The target is the ribonuclease VapC from a Gemmatimonadota bacterium: MPAPLFVDTSAWVALVHARDQRHDRARRTWSALTRARREVVTTSFILAECHGLLARRLGVEAGVVFLDAFATARDRRIVWVDEDVTNAAVDRWLRRYRDRILSLTDAVSFEVMQREGLQDAFAFDEDFERVGFTVV

The starting binder is a nanobody, numbered sequentially along its chain: QVQLQESGGGLVQAGGSLRLSCAASGSGEIINFMGWYRQAPGKEREFVAGINLGLRTSYADSVKGRFTISRDNDTVYLQMNSLKPEDTAVYYCAAYTLDIDYDPPLKIYWGQGTQVTVSS

Folding the sequences together gives this model.
């Protein structure tokens, strides 16, 4: 079975929001990945970001519907971020990468990916490649 | 494509009750959220009440304690008690679907509306 795919905020928003500039590209990438039957992994911090963006762009109910759809999907795993992962993300990623401003959400994503041995990310954020992950 | 059929509107005296229903049919899409919105003359459409697949409900402050939303599969009901003239509006059923495998993945379907008129 292929390794799980990590999915970033930028990819979720591009997939869900039909008028996102990256929507068609995101749709094509998603179709190719789902044919491989890959488990999808994301984090609770990413869900919070997605909710905020979708609610502002598409209305309050769209943001909540996004969260509800995750609660019922069987092919998507949520890593619920705790204090240990957060502290490690700050130390390993935020304190070490000084050539650009990483968000805490990105740092947590990198920490989760490292801990779970995930190499592939579905993202439109160049920071994933910069820190050594493969962007699909 | 989801099609919404509303019923139950009408004329009622202040303090009275009405029960609206909305049945969704059509495509095999999972309907993640169903709800009611209303639009009074000269005003913007506003949220009234909603319910998701997990039967979690939400209500506008103006209707809390008077209106109750419920759901049976893809049919949603709005029990409206203690009606006030300010509740007079066209009531619209809405259904939200989100499936990343569809294009577009997020869709909002609207009913044609049912008139509720509350006389004093």
């Amino acid at each position: 079975m292929p390794a799980p795919l990590f999915v970033d905020t930028s990819a979720w928003v591009a997939l869900v929001h039909a008028r996102d500039q990256r929507h068609d590209r995101a749709r094509r990438t998603w179709s190719a990945l789902t044919r491989a039957r890959r488990e999808v992994v994301t984090t609770s911090f990413i869900l919070a970001e997605c909710h905020g963006l979708l609610a502002r762009r598409l209305g309050v109910e769209a943001g909540v519907v996004f969260l509800d759809a995750f609660a019922t999907a069987r092919d998507r795993r949520i890593v619920w971020v705790d204090e240990d992962v957060t502290n490690a993300a700050v130390d390993r990623w935020l304190r070490r990468y000084r050539d650009r401003i990483l968000s805490l959400t990105d740092a947590v994503s990198f920490e989760v990916m490292q801990r779970e041995g995930l190499q592939d990310a579905f993202a439109f954020d160049e920071d994933f490649e910069r820190v050594g992950f493969t962007v699909v | 494509q989801v099609q919404l059929q509303e019923s139950g509107g009408g004329l009622v005296q202040a303090g009275g009750s009405l029960r609206l229903s909305c049945a969704a049919s059509g495509s095999g899409e999972i309907i993640n959220f169903m709800g009611w919105y209303r639009q009074a003359p000269g005003k913007e459409r506003e949220f009234v009440a909603g319910i998701n697949l997990g039967l979690r409900t939400s209500y506008a402050d103006s209707v809390k304690g008077r209106f109750t939303i419920s759901r049976d599969n893809d049919t949603v009901y709005l029990q409206m008690n203690s009606l006030k003239p300010e509740d007079t509006a066209v009531y619209y059923c809405a259904a939200y679907t989100l499936d990343i495998d569809y294009d577009p993945p997020l869709k909002i379907y609207w009913g044609q509306g049912t008139q509720v008129t509350v006389s004093s």

All structures and binding outcomes here are computed predictions, not laboratory measurements.

## Variant 1: Y96→N + P105→W

Both substitutions fall in the nanobody's CDR3 loop. The starting design, our first reference, has no reliable pose, so the old residues have no contacts to describe. Computed binding goes down. The variant cannot be placed reliably either, leaving the cause unclear.

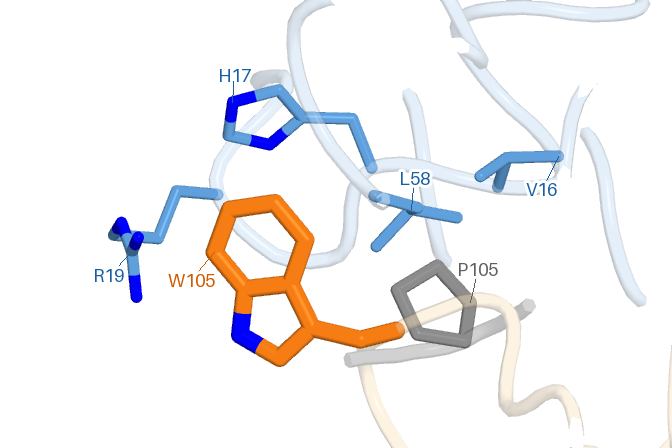
P105→W near target V16, H17, R19 and L58, with the old side chain gray, the new one orange and target residues blue. In every panel, a dashed line is a polar contact in that particular model; the description keeps to bonds found in a majority of the models.

## Variant 2: I100→Q + D101→E

Again in CDR3, a hydrophobic isoleucine turns polar and its acidic neighbor grows by one carbon. Neither has known contacts. The pair sends computed binding down, and there is still no dependable pose to explain why.

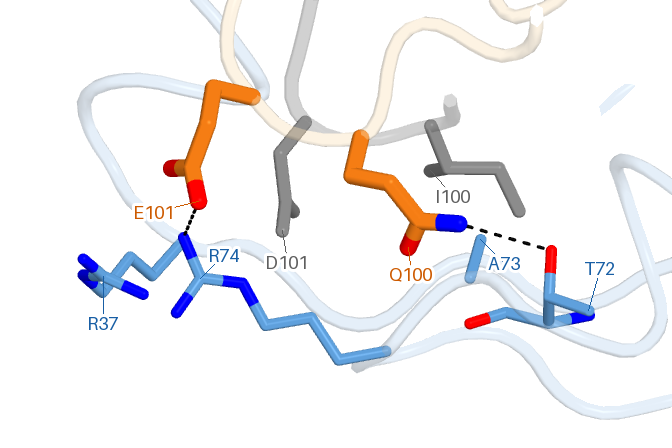
I100→Q + D101→E near target R37, T72, A73 and R74.

## Variant 3: D103→G

This substitution removes a charged CDR3 side chain, also without known partners. Computed binding goes up sharply, and the variant becomes the reference.

A well-defined pose appears, yet G103 makes no consistent contact with the target. Glycine's flexibility may help the loop settle, but the contacts do not explain the gain.

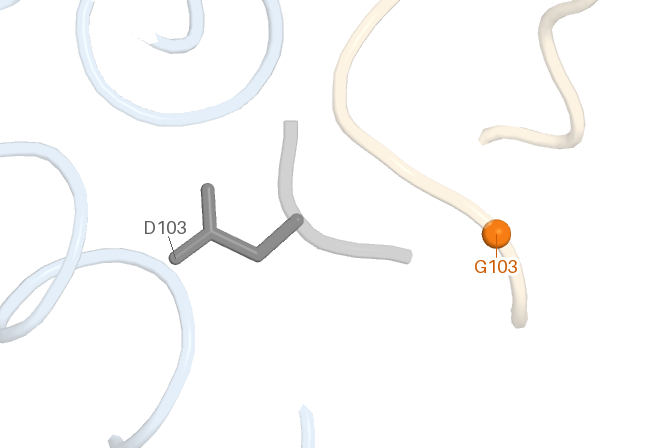
D103→G, with no target residue close enough to be drawn.

## Variant 4: L106→N

In CDR3, L106 rests against target V16, A62 and V65 and shares a backbone hydrogen bond with V16. With asparagine there, computed binding goes down steeply. The pose becomes uncertain, probably because a polar amide, though similar in size, is a poor match for that hydrophobic patch.

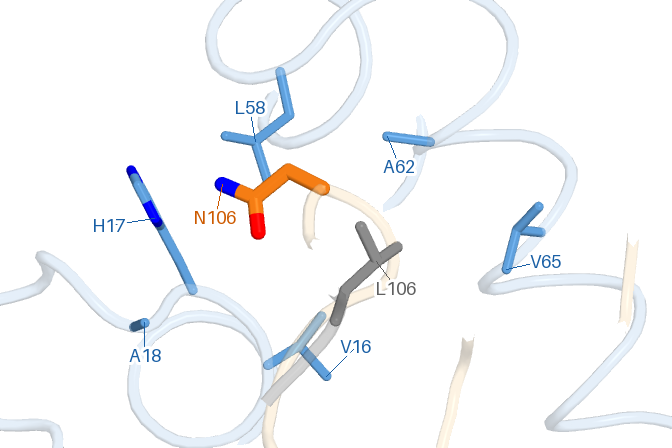
L106→N among target V16, L58, A62 and V65.

## Variant 5: F33→L + P105→T

F33, in CDR1, lies against target E61 and V65, while P105 touches target V16, A18 and H23. Computed binding goes up, and both substitutions join the reference.

L33 keeps the same partners. T105 still touches A18 and H23, and adds hydrogen bonds to H23 and the target's L15 backbone. Nearby, binder P104 gains contacts with target V16 and W30, while binder residues 100 to 102 lose some with W30 and T34. The new hydrogen bonds plausibly help, though neither substitution is tested alone.

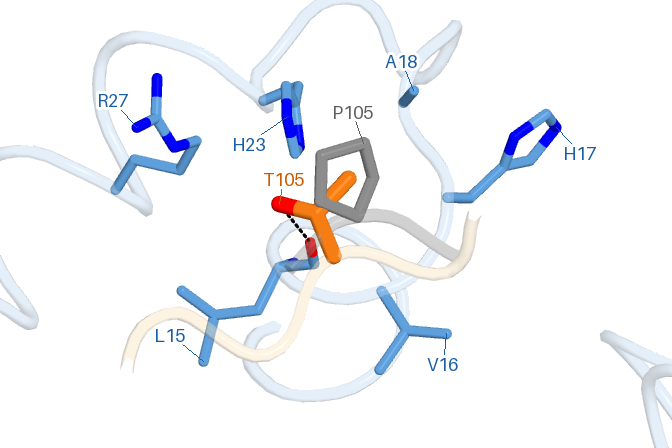
P105→T near target L15, V16, A18 and H23.

## Variant 6: L106→T

Threonine replaces the leucine that covers target V16, A62 and V65. Down goes computed binding, by a wide margin, and no reliable pose remains. Threonine is shorter and partly polar, so this result, like asparagine's, suggests that the patch needs a substantial hydrophobic side chain.

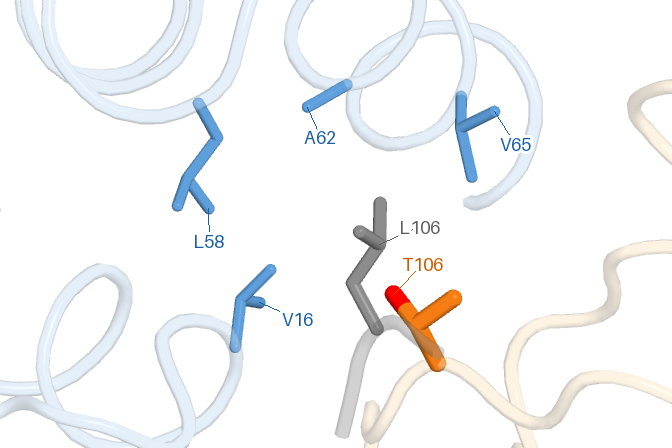
L106→T among target V16, L58, A62 and V65.

## Variant 7: T97→S + D101→R

In CDR3, T97 has no lasting target contact. D101 touches target A73 and R74, forming a salt bridge with R74 and a hydrogen bond to its backbone. Computed binding holds about level, and the reference stays.

S97 likewise has no partner, R101 only grazes target W30, T34 and R74, and binder L106 loses touch with V65. The salt bridge appears dispensable.

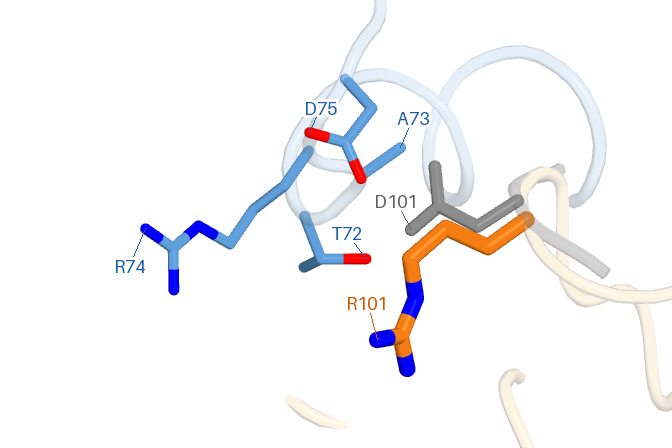
D101→R beside target T72, A73, R74 and D75.

## Variant 8: D101→S + Y102→F

Both old CDR3 residues engage target R74, D101 through its salt bridge and Y102 through a hydrogen bond. Computed binding is essentially unchanged, so neither substitution is kept.

S101 hydrogen-bonds to the R74 backbone and, through its own backbone, to target R76. F102 makes no persistent contact. Again, charge pairing with R74 seems to matter little.

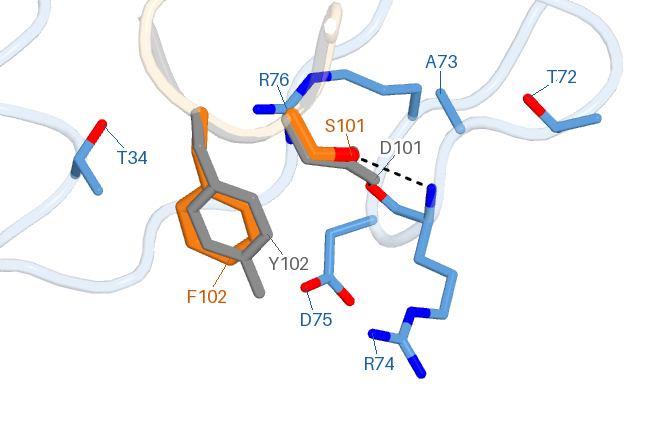
D101→S + Y102→F near target T34, A73, R74 and R76.

## Variant 9: L98→K + D101→Q

L98, in CDR3, sits on target V16, V65, F66 and A69, while D101 pairs with R74. Computed binding goes far down, and the pose is no longer trustworthy.

Since position 101 has tolerated other changes, the likelier cause is lysine, whose charge would be costly to bury among hydrophobic residues. The paired substitution leaves that unproven.

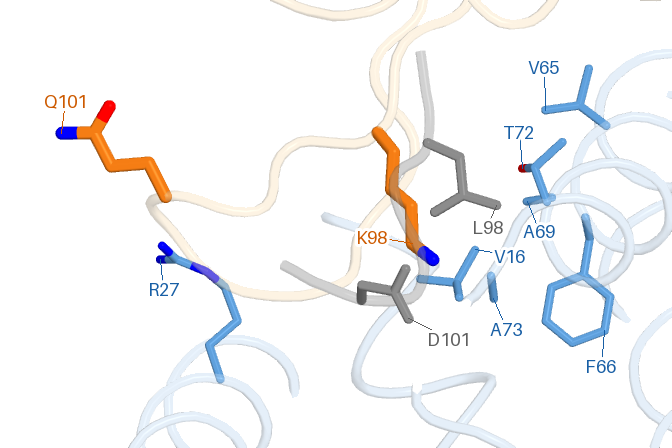
L98→K + D101→Q with target V16, V65, F66, A69 and A73.

## Variant 10: D101→R + G103→D

Arginine replaces the aspartate paired with target R74, and G103, which only brushes target W30, reverts to aspartate. Computed binding goes up, making this the new reference.

The R101 backbone hydrogen-bonds to target W30, T34 and R76, and the residue lies against A73, D75 and R76. D103 forms a salt bridge with target R27. Binder Y102 regains T34, although L98, I100 and P104 each give up a contact.

Removing D103 helped earlier, and the previous variant with R101 made no difference. Their value therefore seems to depend on the surrounding loop, and neither can take sole credit.

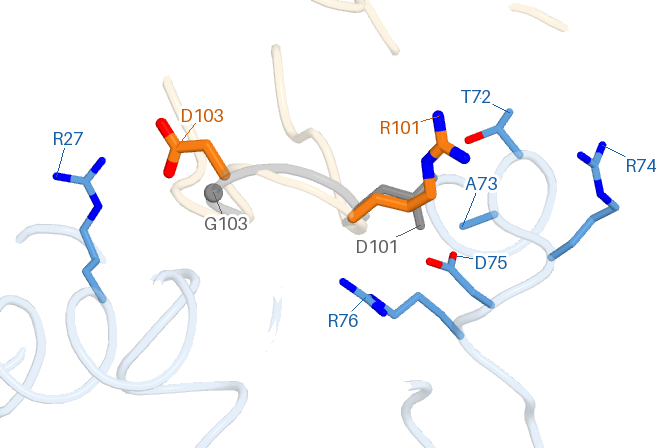
D101→R + G103→D near target R27, A73, R74, D75 and R76.

## Variant 11: R101→N + T105→E

R101 holds target W30, T34 and R76 through its backbone, while T105 touches target A18 and hydrogen-bonds to H23. Computed binding scarcely moves, and the reference stands.

N101 preserves the backbone bonds to W30 and R76. E105 keeps threonine's contacts and adds a salt bridge with target R27. Retaining so much of the interface probably explains the tie.

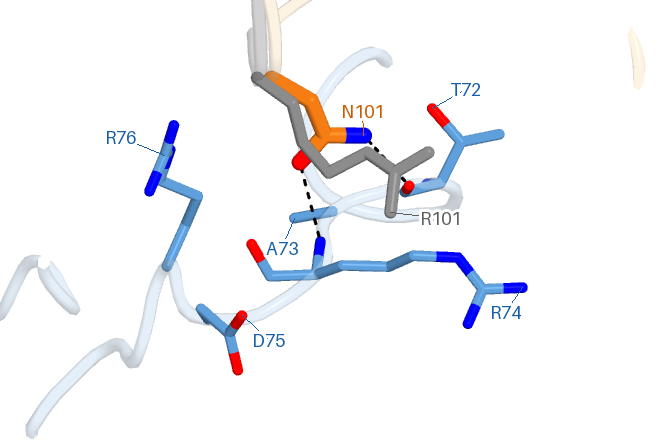
R101→N beside target T72, A73, R74, D75 and R76.

## Variant 12: R101→Y + P104→Y

Tyrosines replace R101, with its backbone hydrogen bonds, and P104, the CDR3 proline nestled against target L15 and W30. This time computed binding goes down.

Y104 reaches further, adding target W12 and R76, but Y101 has no stable contact and binder I100 loses W12, F70 and its bond to R76. The larger ring at 104 may be displacing I100.

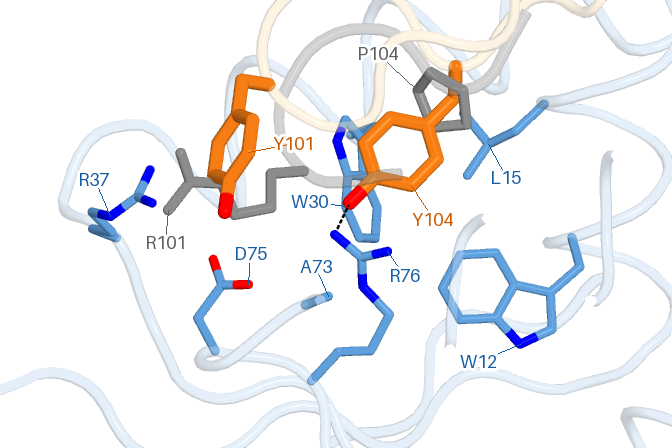
R101→Y + P104→Y among target W12, L15, W30 and R76.

## Variant 13: R101→F + P104→D

The same positions change, with phenylalanine for the arginine beside target R76 and aspartate for the proline on L15 and W30. Computed binding goes down heavily.

F101 lies against the target but lacks arginine's backbone bonds. D104 gains a salt bridge with target R27, yet puts a charge against L15 and W30. That mismatch, the missing bonds or the loss of proline's rigidity could be responsible.

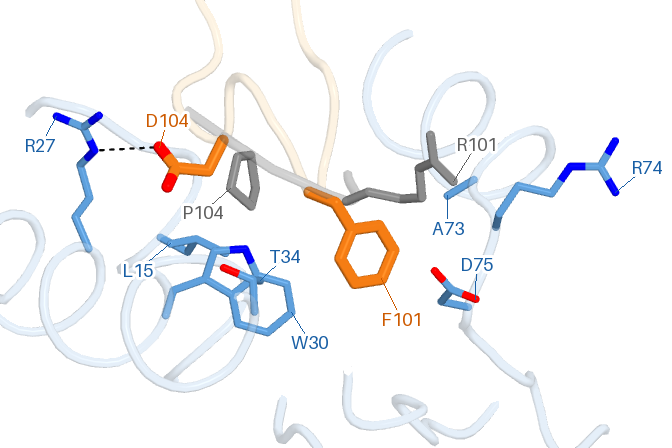
R101→F + P104→D near target L15, R27, W30, A73 and D75.

## Variant 14: P104→N + T105→L

In the reference, P104 covers target L15 and W30, and T105 meets A18 and H23. Replacing both takes computed binding a long way down.

N104 keeps proline's partners, but L105 loses H23. Binder L98 also slips off target V16, and I100 off W12 and F70, suggesting a disturbance that spreads along the loop.

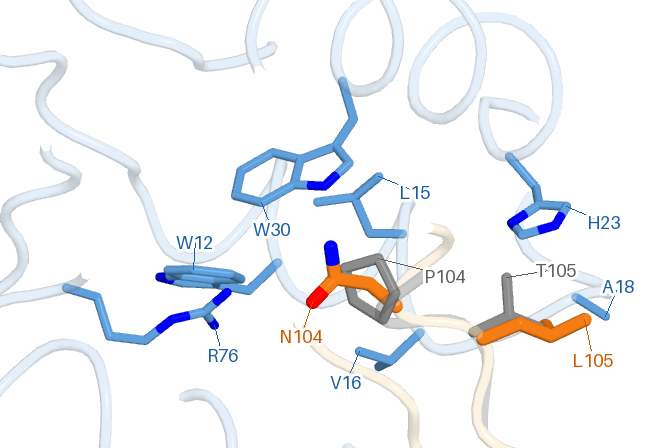
P104→N + T105→L near target L15, A18, H23 and W30.

## Variant 15: I100→V + T105→S

Each side chain loses a methyl group. I100 sits among target W12, A69, F70 and R76, and T105 against A18 and H23. The result is that computed binding goes down.

V100 retains most of isoleucine's contacts. S105 hydrogen-bonds to target H23 and R27 but no longer fits snugly against A18 and H23. Looser packing at either position may be the cost.

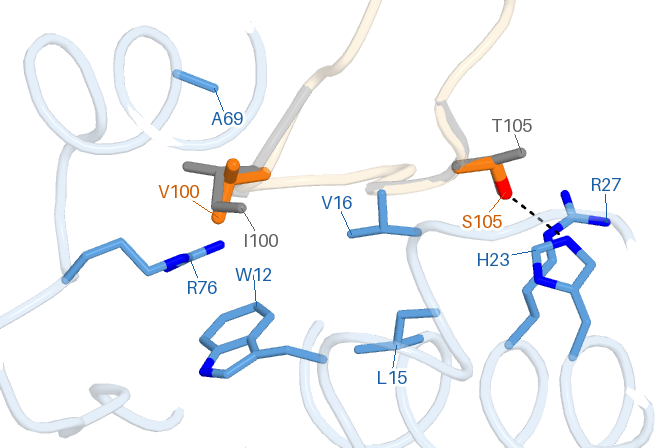
I100→V + T105→S with target W12, H23, R27, A69 and R76.

## Variant 16: T105→Y

Here T105, the partner of target A18 and H23, changes alone. Computed binding goes down.

Tyrosine touches both residues, plus target R27, but drops the H23 hydrogen bond, and binder L98 loses V16. Together with the glutamate, leucine and serine variants, this suggests that position 105 does best when it both packs and hydrogen-bonds.

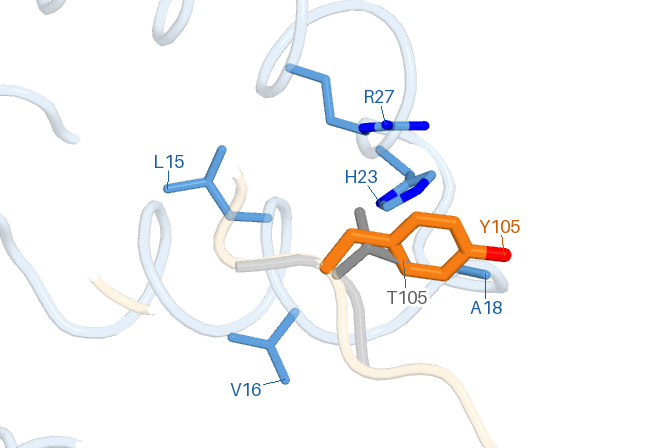
T105→Y near target A18, H23 and R27.

## Variant 17: L98→I

The leucine on target V16, V65 and F66 becomes its isomer. Computed binding stays about where it was, and the reference keeps leucine.

I98 touches the same residues, although binder I100 and R101 each shed a contact. Hydrophobic character seems more important here than exact branching.

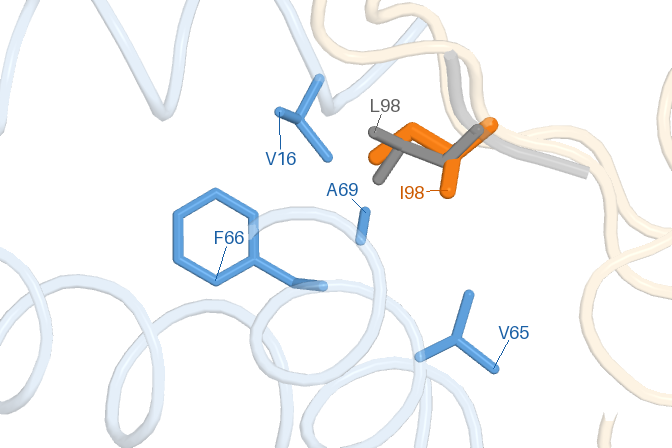
L98→I among target V16, V65, F66 and A69.

## Variant 18: Y96→Q + L106→Y

Y96 lies across target E61, A62 and V65, and L106 covers V16, L58, A62 and V65. Computed binding goes down sharply.

Y106 preserves leucine's contacts, but Q96 hardly reaches the target, and the binder's framework residue Y37 loses its hydrogen bond to E61. Losing the ring at 96 is a plausible cause, though crowding at 106 cannot be excluded.

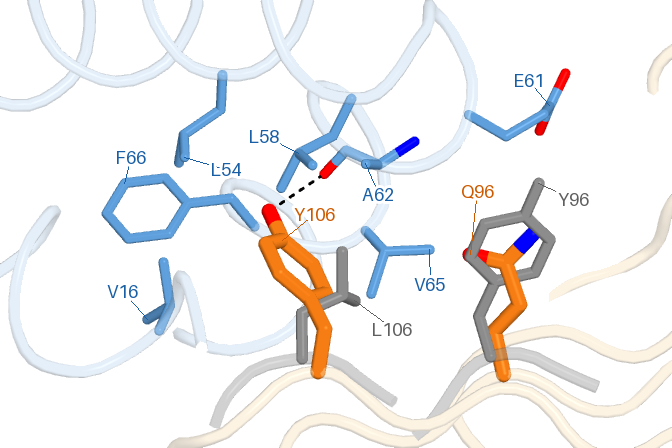
Y96→Q + L106→Y near target V16, L58, E61, A62 and V65.

## What this target wants from a binder

The best design is variant 10, with predicted binding far above the start and a confidently modelled interface. Its net changes are F33→L + D101→R + P105→T, since position 103 returns to aspartate.

Its sequence is: QVQLQESGGGLVQAGGSLRLSCAASGSGEIINLMGWYRQAPGKEREFVAGINLGLRTSYADSVKGRFTISRDNDTVYLQMNSLKPEDTAVYYCAAYTLDIRYDPTLKIYWGQGTQVTVSS

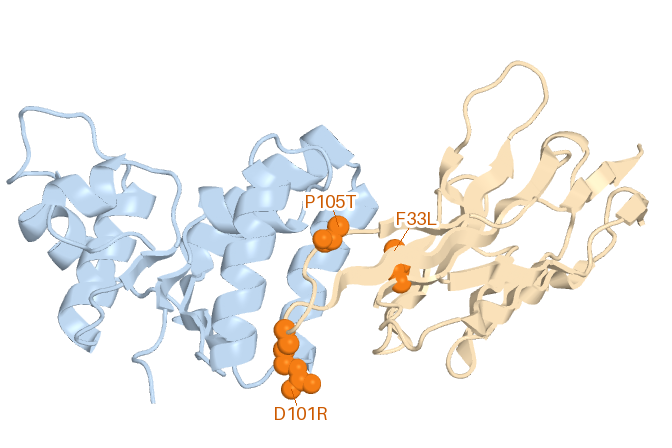
The final complex, with the target pale blue, the binder pale orange and side chains that differ from the start as orange spheres.

The predictions favor a CDR3 that lays hydrophobic side chains on the target's helices. Leucine at 106 and leucine or isoleucine at 98 cover the patch around target V16 and V65, Y96 lies alongside, and I100 reaches target W12 and F70. Proline is favored at 104, against target L15 and W30, though it is only ever replaced together with another residue.

Polar contacts surround this core. Binder position 105 favors a side chain that both packs and hydrogen-bonds at target H23, as threonine and glutamate do. Position 101 accepts several polar residues and appears to work largely through its backbone, while D103 pairs with target R27 in the final loop. Outside CDR3, binder N32, L33, Y37, F47 and N52 line up along target E61, V65 and D68.

The predictions disfavor polar or charged residues at 96, 98, 104 and 106, and aromatic rings at 101 or 105, with the clearest evidence coming from the single substitutions at 105 and 106. An added salt bridge or a larger side chain is not expected to help if it costs the loop its existing packing and backbone hydrogen bonds.